Researcher: The target is a rhodanese domain-containing protein from Pseudomonadota.

Target sequence: MTLELAERPTLALLEAARAKAAEAGLPYAGGLSPQDAWALVQAGDAVLVDVRTAEERKFVGLVPDSLHVAWATGTSLTRNPRFVRELEAKTGKDAVVLLLCRSGNRSALAAEAAAKAGFTQVFNVLEGFEGELDGAQRRGASNGWRFHGLPWIQD

Starting minibinder: MSKYEELKKLIKEVEPILTAEQADYLEWLLEMVQRGNEEAYELGKRMIEKIKREWEEKNGKNFEDQ

Structure prediction before any mutation:
Amino acid sequence: MTLELAERPTLALLEAARAKAAEAGLPYAGGLSPQDAWALVQAGDAVLVDVRTAEERKFVGLVPDSLHVAWATGTSLTRNPRFVRELEAKTGKDAVVLLLCRSGNRSALAAEAAAKAGFTQVFNVLEGFEGELDGAQRRGASNGWRFHGLPWIQD
Amino acid sequence: MSKYEELKKLIKEVEPILTAEQADYLEWLLEMVQRGNEEAYELGKRMIEKIKREWEEKNGKNFEDQ
Repeated sequence: MTLELAERPTLALLEAARAKAAEAGLPYAGGLSPQDAWALVQAGDAVLVDVRTAEERKFVGLVPDSLHVAWATGTSLTRNPRFVRELEAKTGKDAVVLLLCRSGNRSALAAEAAAKAGFTQVFNVLEGFEGELDGAQRRGASNGWRFHGLPWIQD
Repeated sequence: MSKYEELKKLIKEVEPILTAEQADYLEWLLEMVQRGNEEAYELGKRMIEKIKREWEEKNGKNFEDQ
């Protein structure tokens, strides 16, 4: 553990997130800032999965090379009943999986669902892609994947 | 009436039957329409029509008669 952490500092990020999650009683492995999530992905230590709708990715942008498993789908935006099965098919239950949504709320629900289904290393990306609403009801002015200058594309 | 104003009116008409998640998503679509996204306008209209139909099917009556 200690030697491995010194050689792979991104593992310390996961351990810190797990410790905070345990203290808070979270039903999934933990939360990670967008910057820590990106560091893990860059190191090859985690898989980033976007749980937003296809339309959100198209209209707003997306993280290059992220996987996509929508938490809610269909014209009337209903919960995807195949979410866990689709996630498992793309990542397996033992992978370090980081779930990303608009602001961190849907992905927390998705992380809980995955954990209940036996995912042992599912984390929520805090702040999300666009960020949380601030006190002026604006999004992206104070946090979020894009606010931190992390890689994304518009297409 | 602009597409933004039209969609805003339609959202208000169905507001009592929306889930919180649907309401948040429609507000996001309204933001996209405000920025000129025509596809978001059409998606919002189709979504509202589908929600009305699902409500009518569940309740056995016409939404417009409310």

Modeller: Every structure and binding effect described here is computed rather than measured.

Researcher: Can I order the binder substitution E39F without worrying about losing binding?

Modeller: No, predicted binding drops sharply. In helix 3, E39 forms a salt bridge with the target's K58 and rests against its F59. With phenylalanine there, no reliable bound arrangement emerges. A ring cannot pair with lysine as a carboxylate does, which may explain the loss.

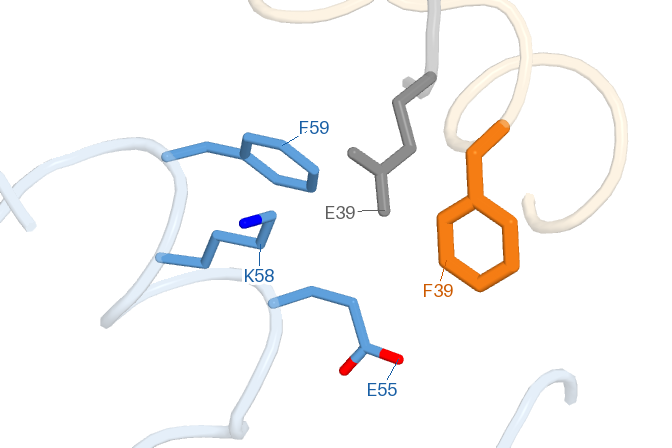
E39F, with the old side chain in gray, the new one in orange, and target residues E55, K58 and F59 in blue. Each close-up shows one of several predicted models, with close polar atoms joined by dashes; the description keeps to bonds found in a majority of the models.

Researcher: Is binding diminished in the mutant with Q22E and A23S?

Modeller: Yes, greatly, in the prediction. Q22 in helix 2 hydrogen-bonds to the backbone of target S76, whereas E22 only grazes target L77. The binder's E54 also loses its bond to that serine. Position 23 has no steady contact either way, so I suspect glutamate's inability to donate a hydrogen bond, though the substitutions aren't separated.

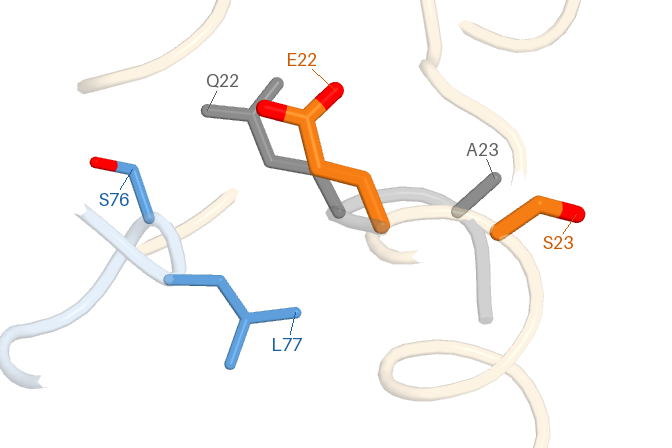
Q22E and A23S, with target residues S76 and L77.

Researcher: What does W28F do to affinity for the target?

Modeller: It raises predicted affinity, making this the best design so far. The helix 2 tryptophan lies against the target's E55, E56, F59, V60 and R102, and phenylalanine keeps all but E55. The smaller ring may fit more comfortably, but the contacts alone don't explain the gain.

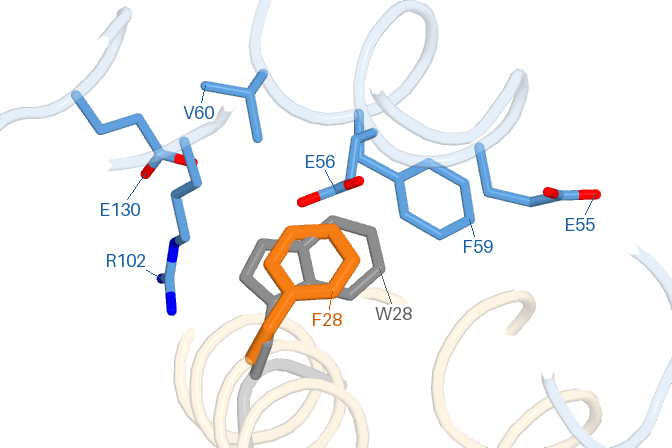
W28F among target residues E55, E56, F59, V60 and R102.

Researcher: Can I add F28R and K50E to that design without losing binding?

Modeller: No, binding likely falls a long way, and the binder has no dependable placement. F28 covers a patch including the target's F59, V60 and R102, while K50 in helix 3 lies along target T75 and S76. Arginine plausibly suits that partly greasy, partly positive patch poorly, but the charge reversal at 50 could contribute.

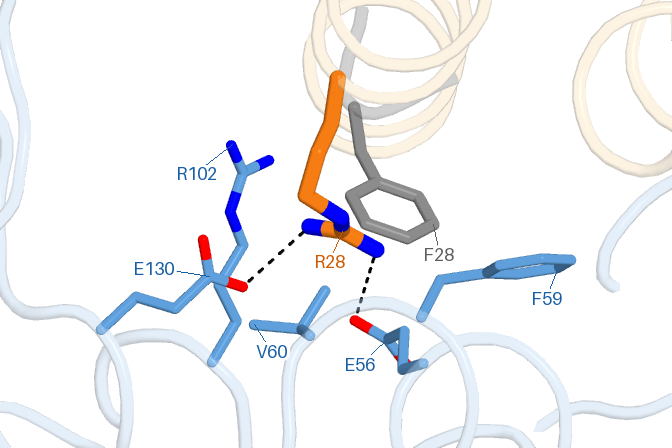
F28R, with target residues E56, F59, V60 and R102.

Researcher: Do Y25N and A40L together diminish binding?

Modeller: Yes, severely, with no convincing complex predicted. Y25 in helix 2 hydrogen-bonds to the target's T53 and packs against its T53, E56 and L77. A40 in helix 3 sits against target F59. Asparagine may be too short to replace the ring, leucine too bulky for the alanine's space, or both.

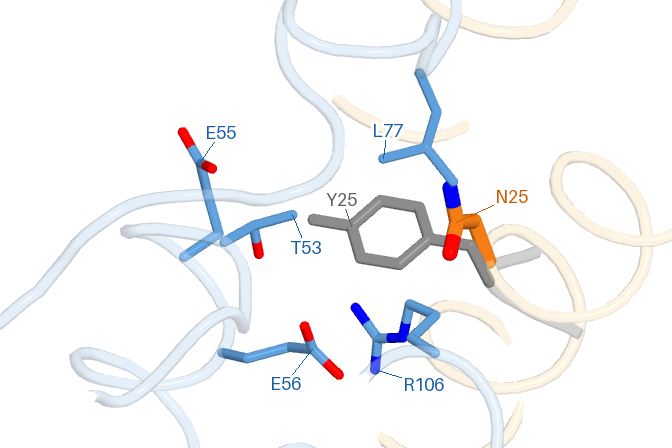
Y25N laid onto the earlier design's pose, with target residues T53, E56 and L77.

Researcher: What do R46Y and M47Q do to affinity?

Modeller: They reduce computed affinity greatly. In helix 3, R46 just brushes target T75, and tyrosine finds no steady partner. Q47 trades methionine's packing against target T75 and S76 for a hydrogen bond to the backbone of target G74. The binder's Q22 and Y25 lose their hydrogen bonds, suggesting that the pair unsettles the surrounding interface.

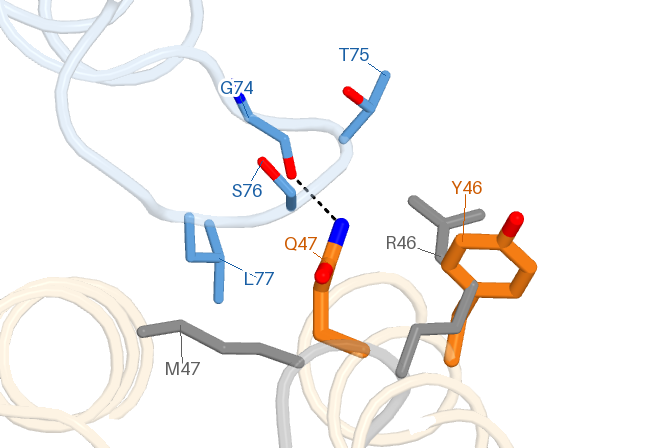
M47Q and R46Y, with target residues G74, T75, S76 and L77.

Researcher: Can I order A40G and expect to keep binding?

Modeller: No, binding is expected to drop steeply. Alanine's methyl group touches target F59, and glycine loses that contact. The binder's neighbouring E39 also lets go of target K58 and F59, and its Q22 loses the bond to target S76. The methyl probably both fills a small space and steadies helix 3.

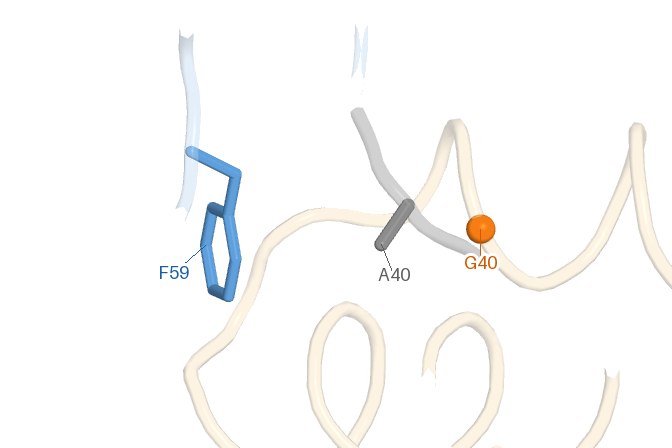
A40G beside target residue F59.

Researcher: Is binding diminished with E21I and R46Q?

Modeller: No, it is predicted to be enhanced, and both join W28F in the best design so far. I21 in helix 2 meets the target's L77 and R106, as glutamate does, and Q46 still only skims target T75. The binder's M32 gains contact with target V60. Isoleucine may be a better neighbour for leucine, but neither substitution can be credited alone.

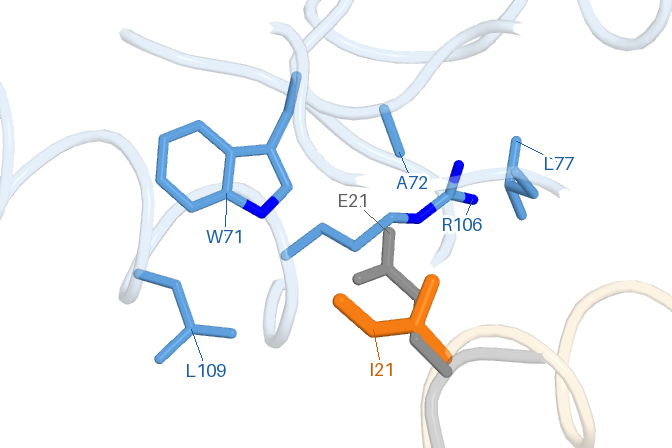
E21I, with target residues W71, L77, R106 and L109.

Researcher: How do P16H and M32Q affect affinity?

Modeller: They leave modelled affinity about the same and aren't carried forward. Position 16 in helix 1 has no lasting target contact with either side chain. In helix 2, M32 touches target F59 and V60, and glutamine keeps only F59, so that valine contact looks dispensable.

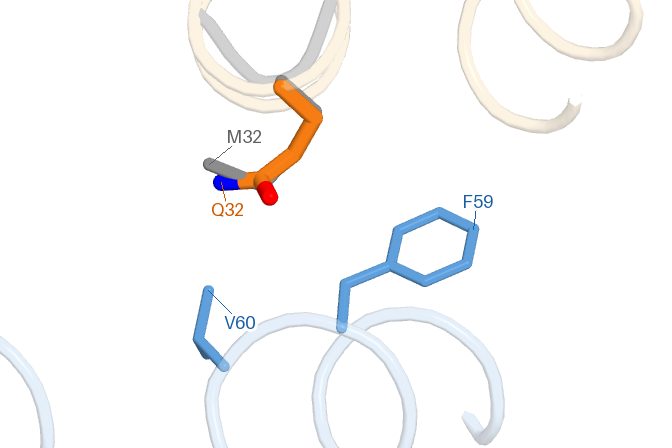
M32Q beside target residues F59 and V60.

Researcher: Can I order K50A without sacrificing binding?

Modeller: Yes, predicted binding holds steady, though the best design so far keeps lysine. Alanine still lies against the target's T75 and S76, while the binder's M47 loses touch with that threonine. Lysine's length and charge appear to add little here.

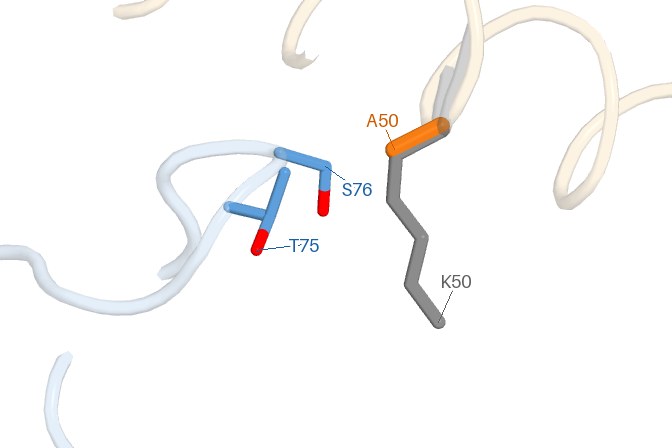
K50A beside target residues T75 and S76.

Researcher: Is binding diminished in the L29W mutant?

Modeller: Yes, a large loss is predicted. L29 in helix 2 hardly reaches target F59. Tryptophan presses against the target's E55, F59 and T75 and hydrogen-bonds to the T75 backbone. But the binder shifts, parting its I21 from target L77, its Q22 from target S76 and its F28 from target R102. The bulky ring seems to win its contacts by displacing others.

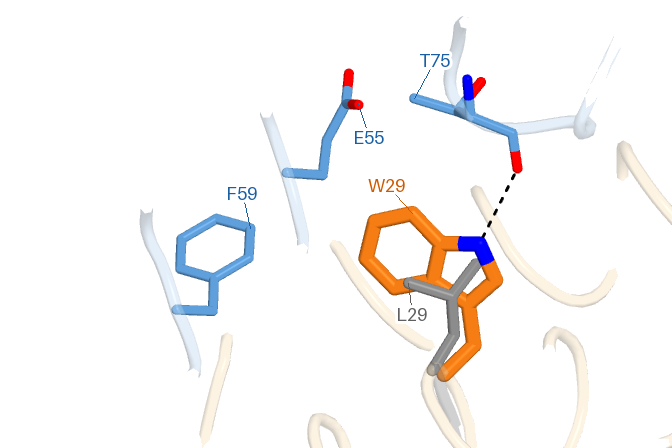
L29W, with target residues E55, F59 and T75.

Researcher: What does E54R do to affinity?

Modeller: It cuts predicted affinity sharply. E54 in helix 3 hydrogen-bonds to target S76, which arginine merely grazes. The binder's Q22 and M47 lose their hold on that serine too, so the cost may lie in the wider disturbance around this target loop.

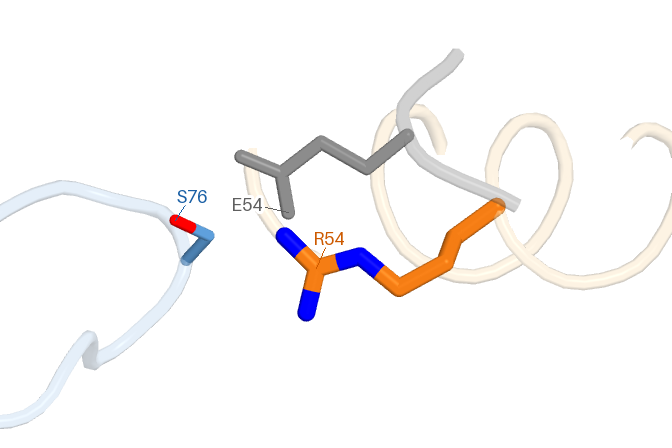
E54R beside target residue S76.

Researcher: Can I combine M32Q and K50A without losing binding?

Modeller: Yes, binding is expected to stay about level, and the best design so far is unchanged. Q32 keeps target F59 but not V60, and A50 keeps target T75 and S76. Both positions appear tolerant, even when changed together.

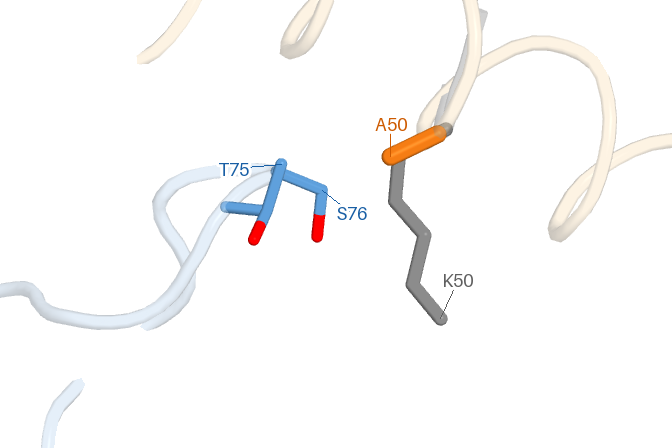
K50A, with target residues T75 and S76.

Researcher: Do D24E and V33T diminish binding?

Modeller: No, computed binding is enhanced, and both enter the best design so far. In helix 2, D24 scarcely reaches target R102. E24 makes a backbone hydrogen bond with it, hydrogen-bonds to target S103, forms a salt bridge with target R139 and packs against both arginines. Position 33 has no steady contact before or after. Glutamate's extra reach is the likelier cause, although it isn't tested alone.

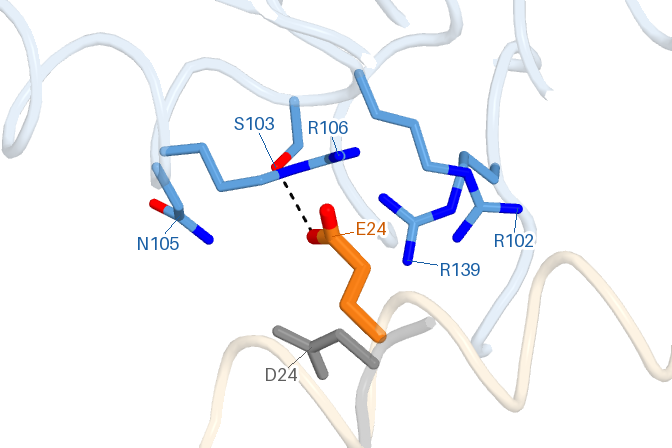
D24E, with target residues R102, S103 and R139.

Researcher: What happens to affinity with M47H?

Modeller: It is predicted to fall. Methionine rests on the target's T75 and S76, whereas histidine rests on its T75 and L77 and bonds to the T75 backbone. Meanwhile, binder Y25 loses its hydrogen bond to target T53, and binder L43 leaves target E55. A rigid ring may adapt to this loop less well than flexible methionine.

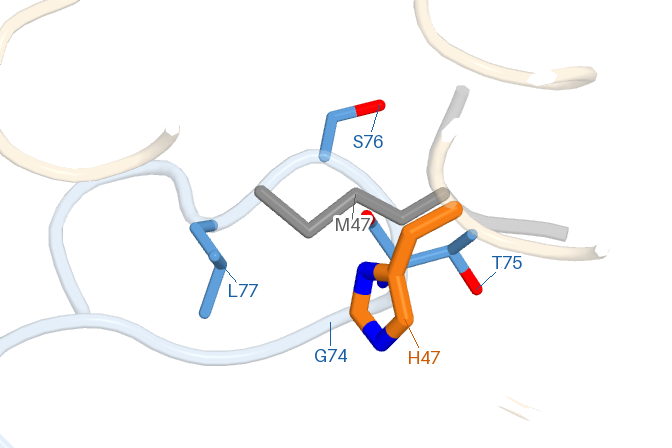
M47H, with target residues T75, S76 and L77.

Researcher: Can I order E27Y with F28W and keep binding?

Modeller: No, predicted binding drops heavily. E27 in helix 2 forms salt bridges with the target's R102 and R139, while tyrosine holds on to nothing there. W28 adds target E55 and R102 to phenylalanine's contacts, but binder E24 loses target R102 and S103. Lost charge pairing probably matters, and tryptophan is already the less favored ring at 28.

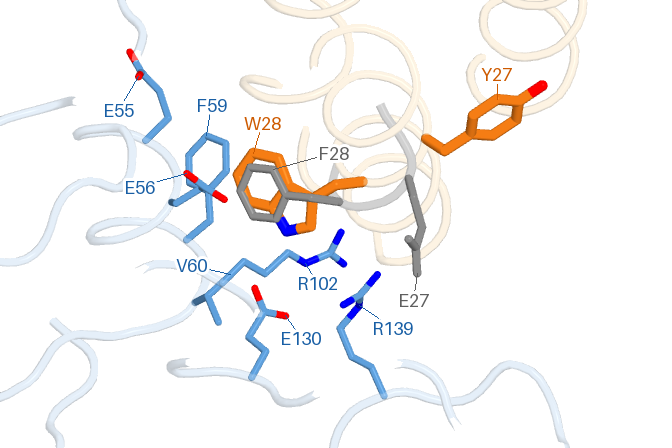
F28W and E27Y, with target residues E55, F59, R102 and R139.

Researcher: Is binding diminished with Q22H and E54Y?

Modeller: No, it is essentially undiminished in the prediction, though the pair isn't kept. H22 preserves glutamine's hydrogen bond to the backbone of target S76 and adds contact with target L77. Y54 gives up glutamate's bond to that serine. Either that bond is dispensable or the histidine compensates.

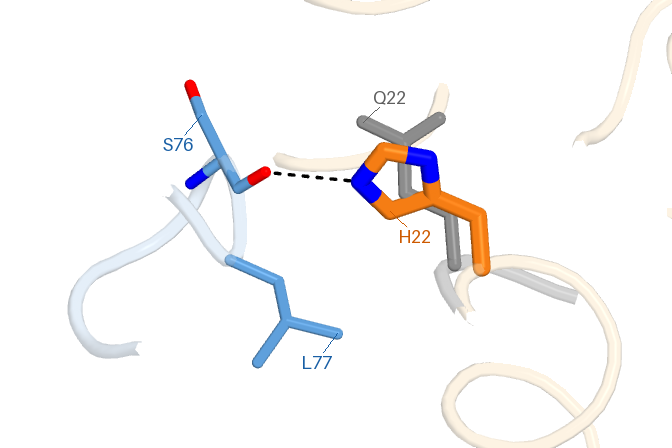
Q22H beside target residues S76 and L77.

Researcher: What do I21R and E24V do to affinity?

Modeller: They greatly reduce predicted affinity, leaving no trustworthy bound structure. I21 nestles against the target's L77, R106 and L109, where arginine would bring like charges together. Valine cannot reproduce E24's side-chain bonding around target S103 and R139. Either change could be responsible.

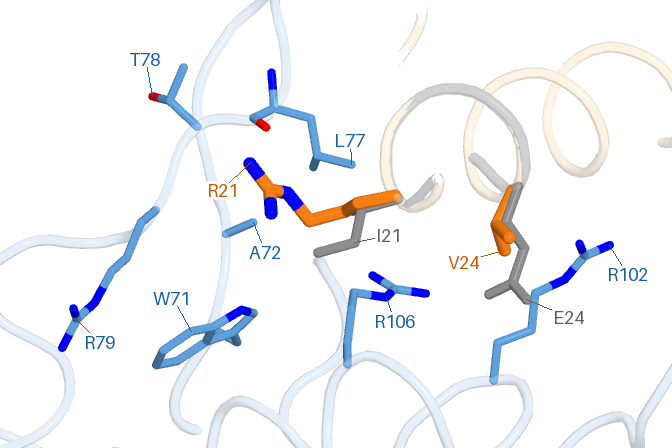
I21R and E24V laid onto the earlier design's pose, with target residues L77, R102 and R106.

Researcher: Can I order E24D with E39D without losing binding?

Modeller: No, modelled binding drops. D24 only brushes target R102, giving up glutamate's bonds to the target's R102, S103 and R139. D39 still touches target F59 but loses the salt bridge to target K58. The charges are unchanged, which points to reach mattering at one or both positions.

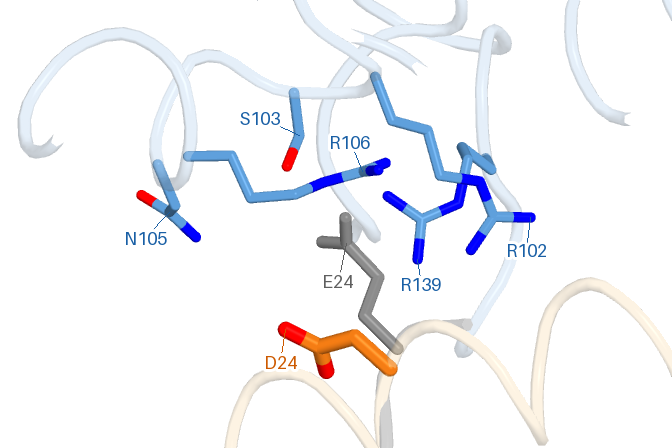
E24D, with target residues R102, S103 and R139.

Researcher: Which design is best overall?

Modeller: The one carrying E21I, D24E, W28F, V33T and R46Q. It is predicted to bind far better than the starting design, and its interface is modelled with confidence.

Final sequence: MSKYEELKKLIKEVEPILTAIQAEYLEFLLEMTQRGNEEAYELGKQMIEKIKREWEEKNGKNFEDQ

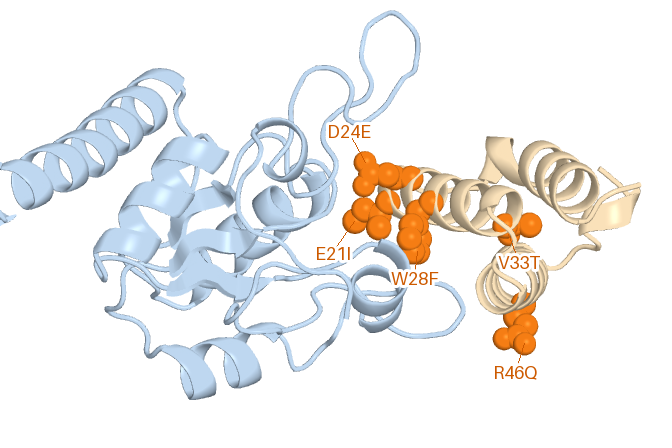
The whole final complex, with the target in pale blue, the binder in pale orange and side chains that differ from the start as orange spheres.

Researcher: What does this target want from a binder?

Modeller: The predictions favor an interface carried by helices 2 and 3, with snug hydrophobic packing flanked by acidic side chains. The binder's F28, M32, A40 and L43 gather around target F59, with phenylalanine preferred to tryptophan at 28 and alanine to glycine at 40. Binder Y25 supplies a ring and a hydrogen bond at target T53, and binder I21 a hydrophobic surface for target L77 and L109.

For the target's basic residues, the favored design uses glutamates: binder positions 24, 27 and 31 face the patch formed by target R102 and R139, and position 39 faces target K58. Along the target's T75 to L77 loop, the predictions favor a hydrogen-bond donor at binder position 22, such as glutamine or histidine, and methionine at 47. Binder positions 32 and 50 are more forgiving.

They argue against tryptophan at 29, phenylalanine at 39, arginine at 54, and shortening the glutamates at 24 and 39 together. They also warn against judging a substitution by its own new contacts, since these can come at the expense of those its neighbours already make.